Student: The binder covers a largely hydrophobic stretch of beta strands, bordered by charged loops, on a Cupin 2 conserved barrel domain-containing protein.

The target is: MAADAVQVAPDAYKVLFENDRVRLLEARLQPGATTAMHHHHDNLVYNLADGQAAFTDESGATVEVSLVAGSTMWSPAVDHSTHNTGSTEVRSLIFELKRPASN

The starting 76-residue minibinder is: QNLSLNAQKLGNFGLYKEKEENLMPKFRKLIRRFIRLKRKVVDPVEVKGDPSLISQKLMDEVADTWEAFRDEVENQ

The two are predicted to dock like this:
């Protein structure tokens, strides 16, 4: 299991709010930038800007996704790296839901 | 196993398509309200009360809605 997203990529993920139930991150990734492999809890992503990103999981499988401002995306807890394949800043809100039994 | 298989199948984006229609209106409204309140919290001149309390109330509502949705997906 990869290290936590904020520990691995502090330049990409800013904590906007955190308590024992949820963590809210703002994700910002400049064109061409990548993150190393990192971990997110169960999460819902709300995209703040149009953009293009590639997500690569721990097996090396890659999915490229068009990001649409105002759209949402959902994933269970995941280890992945990210890459901004577009020409504009990727900007999203990431709502992470913590599992109660883990703490 | 289930979480790993779902992430691999859909590139970390689960089964959003059919659930997105039910999720999007509800979460979109909550997120838009959060964005408006966040602007007030980030710009202290516009926020009169305790900004941490406003954010906490909204985030508790988000957590409740998200947990209910996750429970429904996992009970399939």
């Amino acid at each position: 299991m990869a290290a936590d997203a904020v520990q691995v990529a502090p330049d990409a993920y800013k904590v906007l709010f955190e308590n024992d139930r949820v963590r809210l991150l703002e994700a910002r990734l400049q064109p061409g930038a990548t993150t190393a492999m990192h971990h997110h809890h169960d999460n819902l992503v709300y995209n703040l800007a149009d953009g293009q990103a590639a997500f690569t999981d721990e097996s090396g499988a890659t999915v490229e996704v068009s990001l649409v401002a105002g759209s949402t995306m959902w994933s269970p807890a995941v280890d992945h790296s990210t890459h901004n394949t577009g020409s504009t800043e990727v900007r999203s809100l990431i709502f992470e839901l913590k599992r109660p039994a883990s703490n | 196993q289930n979480l790993s298989l779902n992430a691999q199948k859909l590139g970390n984006f689960g089964l959003y398509k059919e659930k997105e229609e039910n999720l999007m209106p509800k979460f979109r409204k909550l997120i838009r309200r959060f964005i408006r309140l966040k602007r007030k919290v980030v710009d202290p001149v516009e926020v009169k009360g305790d900004p941490s309390l406003i954010s906490q109330k909204l985030m508790d509502e988000v957590a409740d809605t998200w947990e209910a949705f996750r429970d429904e997906v996992e009970n399939q």

Tutor: Every structure and outcome here is a prediction, with no binding measurement behind it.

Student: The first mutant combines E18L and R70L. Binder loop residue Glu18 has no steady contact, while Arg70 in helix 2 pairs with target Asp42 and lies against Leu97 and Arg99. Is it worth pursuing?

Tutor: Yes, it is predicted to bind better and becomes the incumbent, the design that further edits build on. Leu18 meets target Thr72 and Trp74, with a backbone hydrogen bond to Thr72. Leu70 touches Asp42, Trp74 and Arg99. Anchoring the loop may help, but neither edit is isolated.

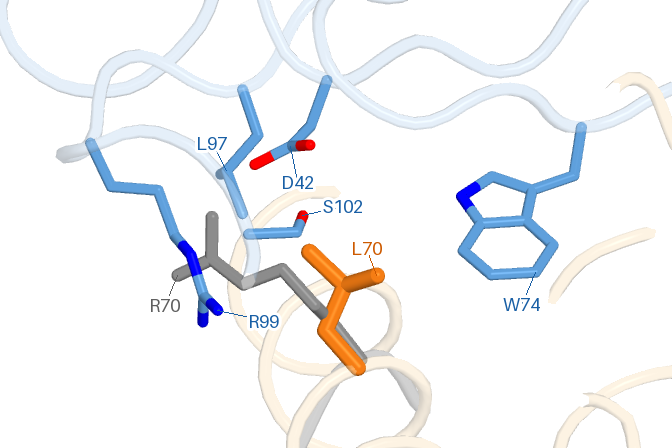
R70L near target Asp42, Trp74 and Arg99, with the old side chain gray, the new orange and target residues blue. Only one of the repeated predictions is pictured each time, with dashes for its possible hydrogen bonds; some don't hold up in repeat predictions, and the text doesn't count them.

Student: Do L3F and K38V sacrifice binding strength? Binder loop residue Leu3 touches target Trp74; Lys38 in helix 1 meets Tyr46 and Phe95 and hydrogen-bonds to Thr72.

Tutor: No, predicted strength improves, and both are kept. Phe3 still touches target Trp74, and Val38 retains Tyr46 and Phe95 without the hydrogen bond. Either replacement may better suit its aromatic neighbours.

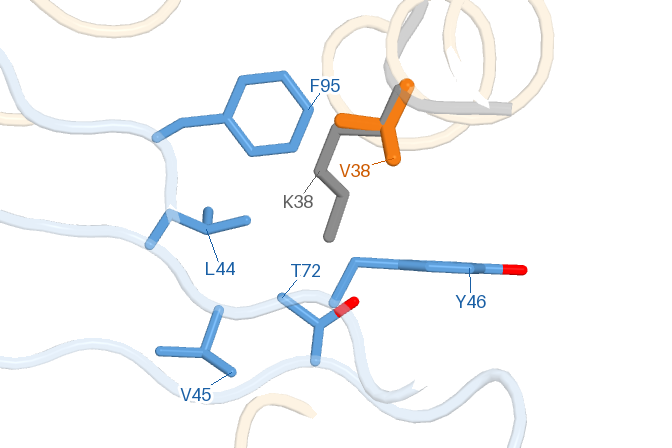
K38V beside target Tyr46, Thr72 and Phe95.

Student: In helix 1, Phe34 rests on target Leu44, and Val41 on Phe95. Does F34I with V41W enhance affinity over the incumbent?

Tutor: No, computed affinity is diminished. Ile34 touches target Phe95 instead, and Trp41 finds no steady partner. The changed sizes may disturb how the helix sits.

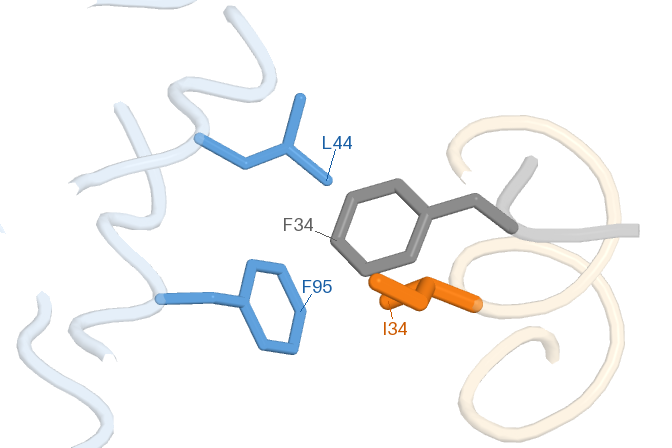
F34I with target Leu44 and Phe95.

Student: Is W66I with L70R worth pursuing? In helix 2, Trp66 contacts target Asp42, Asn43, Leu44, Trp74 and Leu97, while Leu70 now touches only Trp74.

Tutor: Yes, predicted binding is far better, making this the incumbent. Ile66 sits against target Leu44, Phe95 and Leu97. The restored Arg70 forms a salt bridge with Asp42, touches Trp74 and Leu97, and hydrogen-bonds to Arg99's backbone. A smaller residue at 66 may let the arginine settle, though the credit cannot be divided.

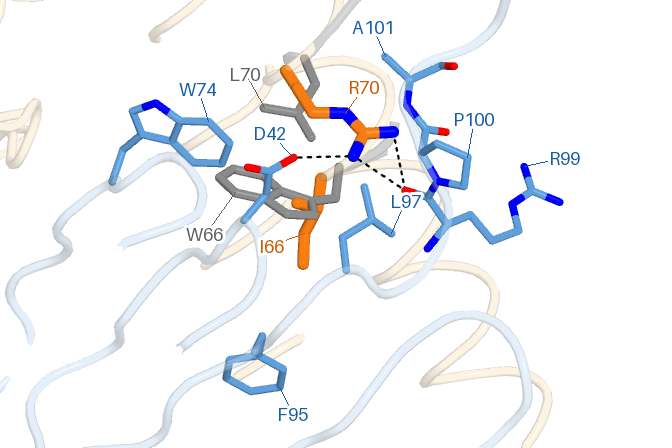
W66I and L70R among target Asp42, Phe95, Leu97 and Arg99.

Student: Binder Tyr16, in strand 2, lies against target Trp74 and hydrogen-bonds to its backbone. Asp60 in helix 2 pairs with target Arg21. Do Y16E and D60Q sacrifice strength?

Tutor: Yes, the predicted loss is large. Glu16 keeps the backbone bond but loses the ring's packing, and neutral Gln60 only grazes target Arg21. Either loss could matter.

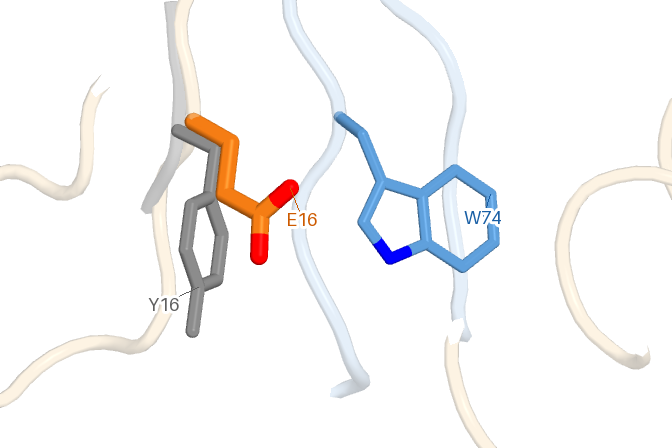
Y16E beside target Trp74.

Student: Does S52E with R70A enhance affinity? Binder loop residue Ser52 has no steady partner, whereas Arg70 holds target Asp42 and Arg99's backbone.

Tutor: No, modelled affinity is greatly diminished. Glu52 remains unengaged, and Ala70 touches only target Trp74. Losing arginine's polar contacts is the likelier cause, although Glu52 cannot be excluded.

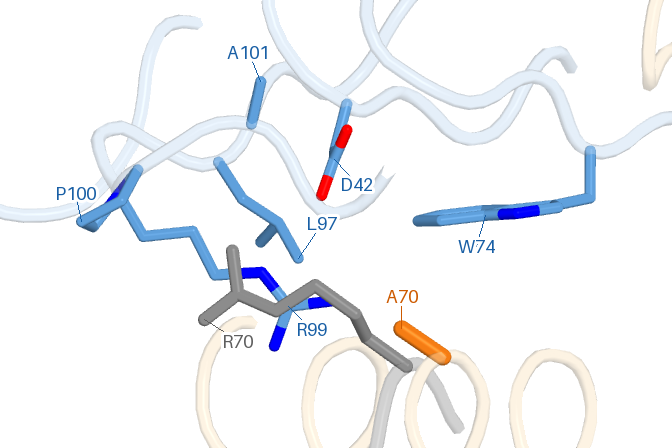
R70A near target Asp42, Trp74 and Arg99.

Student: Met59 in helix 2 nestles among target Phe17, Val22 and Phe95. Is M59I worth pursuing?

Tutor: No, it is expected to bind far worse. Ile59 retains only target Phe17. Methionine's long, flexible chain probably reaches where a shorter, branched one cannot.

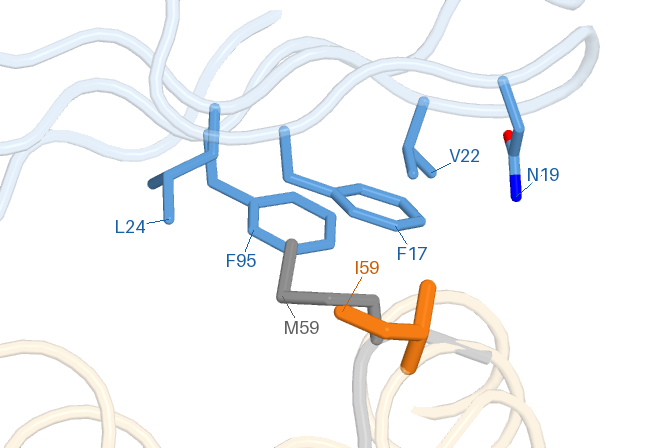
M59I among target Phe17, Val22 and Phe95.

Student: Do P51M and D60Y sacrifice strength? Binder loop residue Pro51 touches target Leu16, and Asp60 has its salt bridge with Arg21.

Tutor: Yes, predicted strength falls sharply. Met51 reaches target Leu16 and Phe17, while Tyr60 meets Asn19 and Arg21 and hydrogen-bonds to Asp20. These contacts may not repay the loss of the salt bridge or of proline's rigidity.

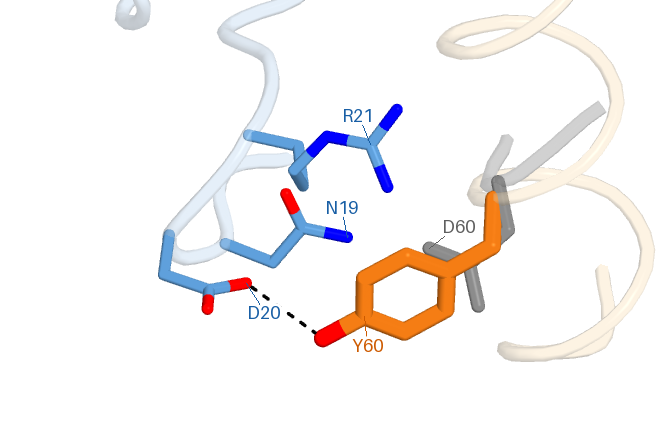
D60Y beside target Asn19, Asp20 and Arg21.

Student: Binder loop residue Ser55 just brushes target Phe17. Does S55F enhance affinity?

Tutor: No, computed affinity is comparable, so the incumbent stays. Phe55 does lie against target Phe17, but helix 1 loses contacts with Phe95 and Leu16, perhaps cancelling the gain.

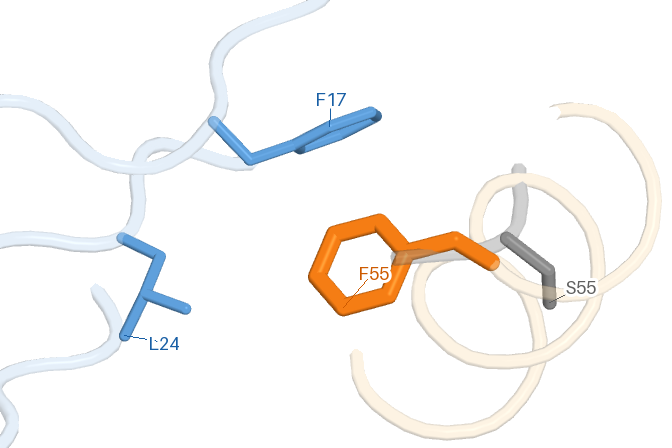
S55F near target Phe17 and Leu24.

Student: Gly11, in a binder loop, scarcely reaches target Val63. Is G11V worth pursuing?

Tutor: Not for binding, which is predicted to be about unchanged. Val11 makes no lasting contact, suggesting this position contributes little.

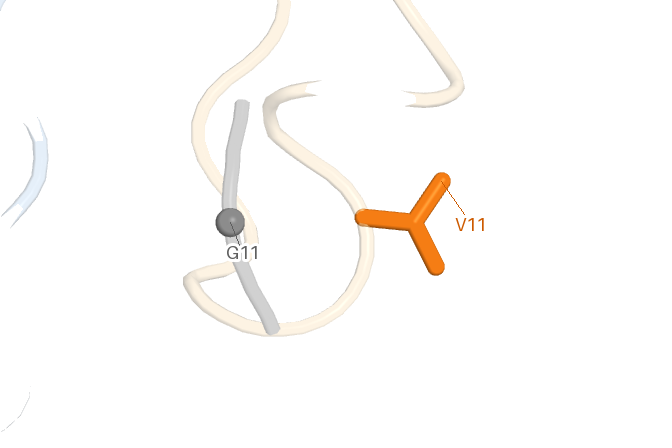
G11V, with the old binder laid onto the new pose and no target residue near enough to draw.

Student: Do L15V and F69Y sacrifice strength? Leu15 in strand 2 contacts target Phe55 and Met73; Phe69 in helix 2 contacts Leu44 and Trp74.

Tutor: Yes, a great deal, by prediction. Val15 merely skims target Trp74 and Ser75, and Tyr69 has no stable contact. Valine may be too short, and tyrosine's hydroxyl may suit the nonpolar patch poorly.

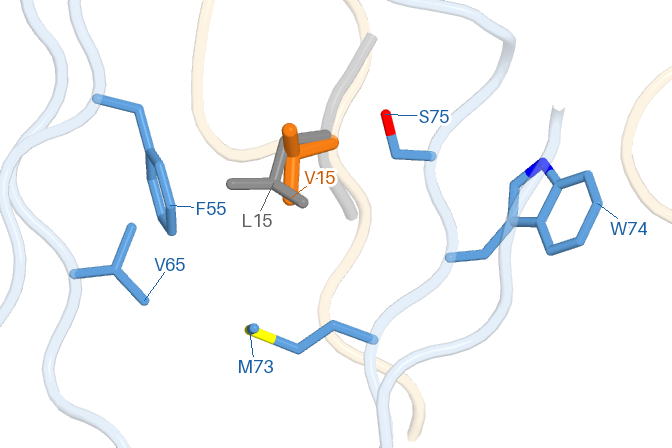
L15V near target Phe55, Met73 and Trp74.

Student: Binder Phe34 now sits among target Leu44, Thr72 and Phe95. Does F34Y enhance affinity?

Tutor: No, predicted affinity is much diminished. Tyr34 hardly reaches target Phe95, and neighbouring helix contacts shift. The site probably cannot accommodate a hydroxyl, which needs both room and a polar partner.

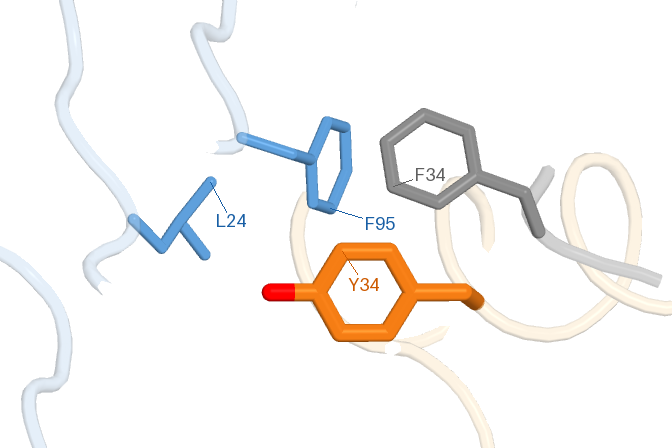
F34Y near target Leu24 and Phe95, with the old binder laid onto the new pose.

Student: Is L15Y with F69Y worth pursuing? Again, binder Leu15 starts against target Phe55 and Met73, and Phe69 against Leu44 and Trp74.

Tutor: No, modelled binding is far worse. Tyr15 keeps only target Phe55, and Tyr69 only Trp74. Both mutants carrying F69Y fare badly, which makes it suspect, but both also replace Leu15.

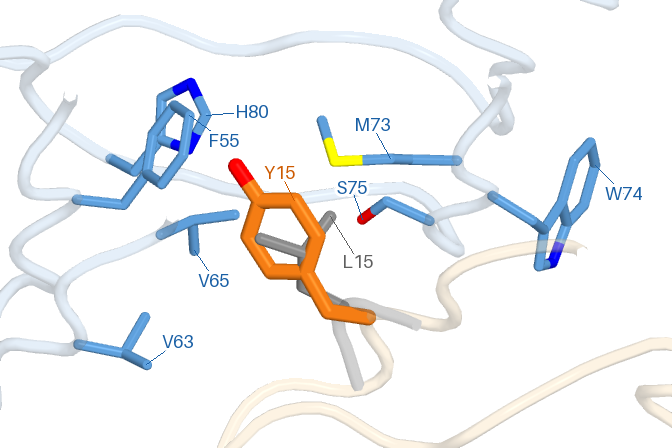
L15Y near target Phe55, Val63 and Met73.

Student: Ala63 in helix 2 touches target Arg21 and Val22. Does A63I sacrifice strength?

Tutor: No, predicted strength is preserved, though the edit is not carried forward. Ile63 adds target Leu97, while binder Val41 loses Phe95 and Phe69 loses Leu44, possibly an even trade.

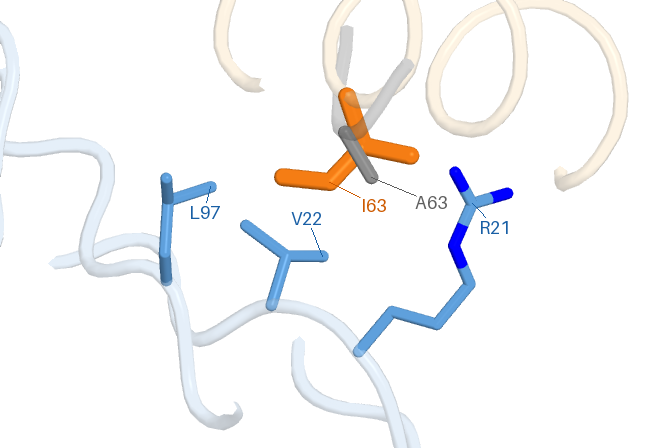
A63I among target Arg21, Val22 and Leu97.

Student: Lys17 in strand 2 touches target Val65 and hydrogen-bonds to Ser66's backbone. Does K17Q enhance affinity?

Tutor: Yes, computed affinity is enhanced, and this becomes the incumbent. Gln17 keeps those contacts and adds target Met73. A neutral amide may suit these nonpolar neighbours better than a charge, while still supplying the hydrogen bond.

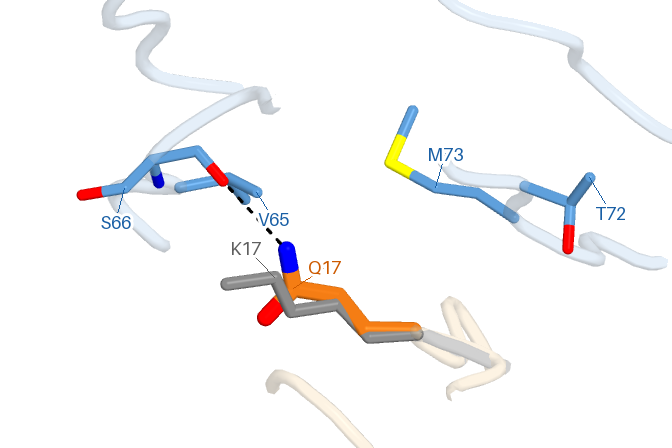
K17Q beside target Val65, Ser66 and Met73.

Student: Is L15R with R70Q worth pursuing? Binder Leu15 contacts target Phe55 and Met73. Arg70 bonds with Asp42 and Arg99's backbone and touches Trp74, Leu97 and Ala101.

Tutor: No, it is predicted to bind worse. Arg15 meets target Phe55 and Ser75 and hydrogen-bonds to His80, but loses Met73. Gln70 hydrogen-bonds to Asp42 and Arg99 without forming a salt bridge. The new bonds may not make up for the lost packing and charge pairing.

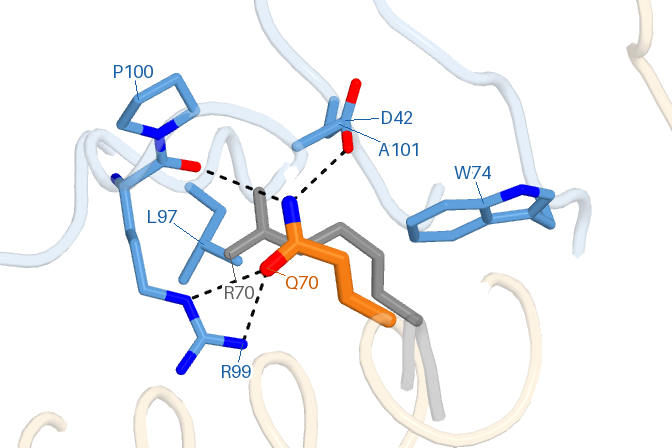
R70Q near target Asp42, Trp74 and Arg99.

Student: Do E46I and I54Q sacrifice strength? Glu46 in helix 1 pairs with target Arg91, close to the like-charged Glu26. Binder loop residue Ile54 rests on target Phe17.

Tutor: Yes, predicted strength drops. Ile46 makes only glancing contact with target Arg91, and Gln54 has no steady partner. Losing a salt bridge and a hydrophobic contact may outweigh any relief from repulsion.

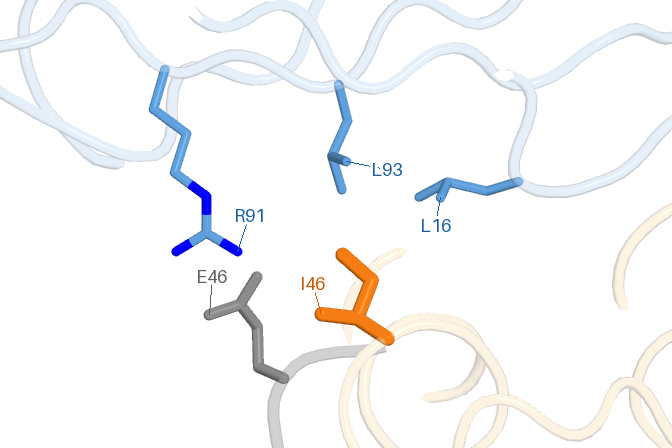
E46I near target Leu16, Arg91 and Leu93, with the old binder laid onto the new pose.

Student: Which design ranks highest overall?

Tutor: The K17Q incumbent, with a confidently modelled interface and far better predicted binding than the start. It carries L3F, K17Q, E18L, K38V and W66I, with position 70 back to arginine.

Its sequence is: QNFSLNAQKLGNFGLYQLKEENLMPKFRKLIRRFIRLVRKVVDPVEVKGDPSLISQKLMDEVADTIEAFRDEVENQ

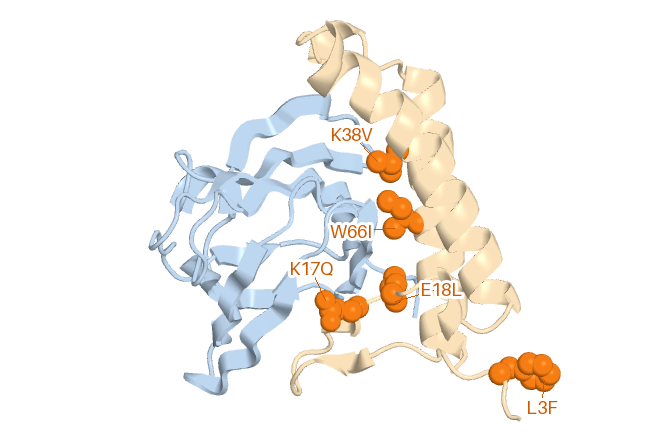
The final complex, with the target pale blue, the binder pale orange and side chains differing from the start as orange spheres.

Student: So what does this target want from a binder?

Tutor: The predictions favor closely fitted nonpolar side chains over target Phe17, Leu44, Tyr46 and Phe95. On the binder, that means phenylalanine at 34 and flexible methionine at 59, both supported by single edits, and compact Val38 and Ile66, supported only by paired ones.

Along target Thr72 to Trp74, they favor backbone pairing through binder Tyr16 and Leu18, with hydrophobic Leu15 and Phe69 nearby and a neutral hydrogen-bonding glutamine at 17. Around the rim, they favor opposite charges: binder Arg70 for target Asp42, Asp60 for Arg21 and Glu46 for Arg91, though that evidence also comes from paired edits.

They disfavor a hydroxyl at 34 or isoleucine at 59, and probably tyrosine at 69 or giving up those salt bridges. Extra bulk at 11, 55 or 63 brings no predicted gain, so weigh each new contact against what is lost elsewhere.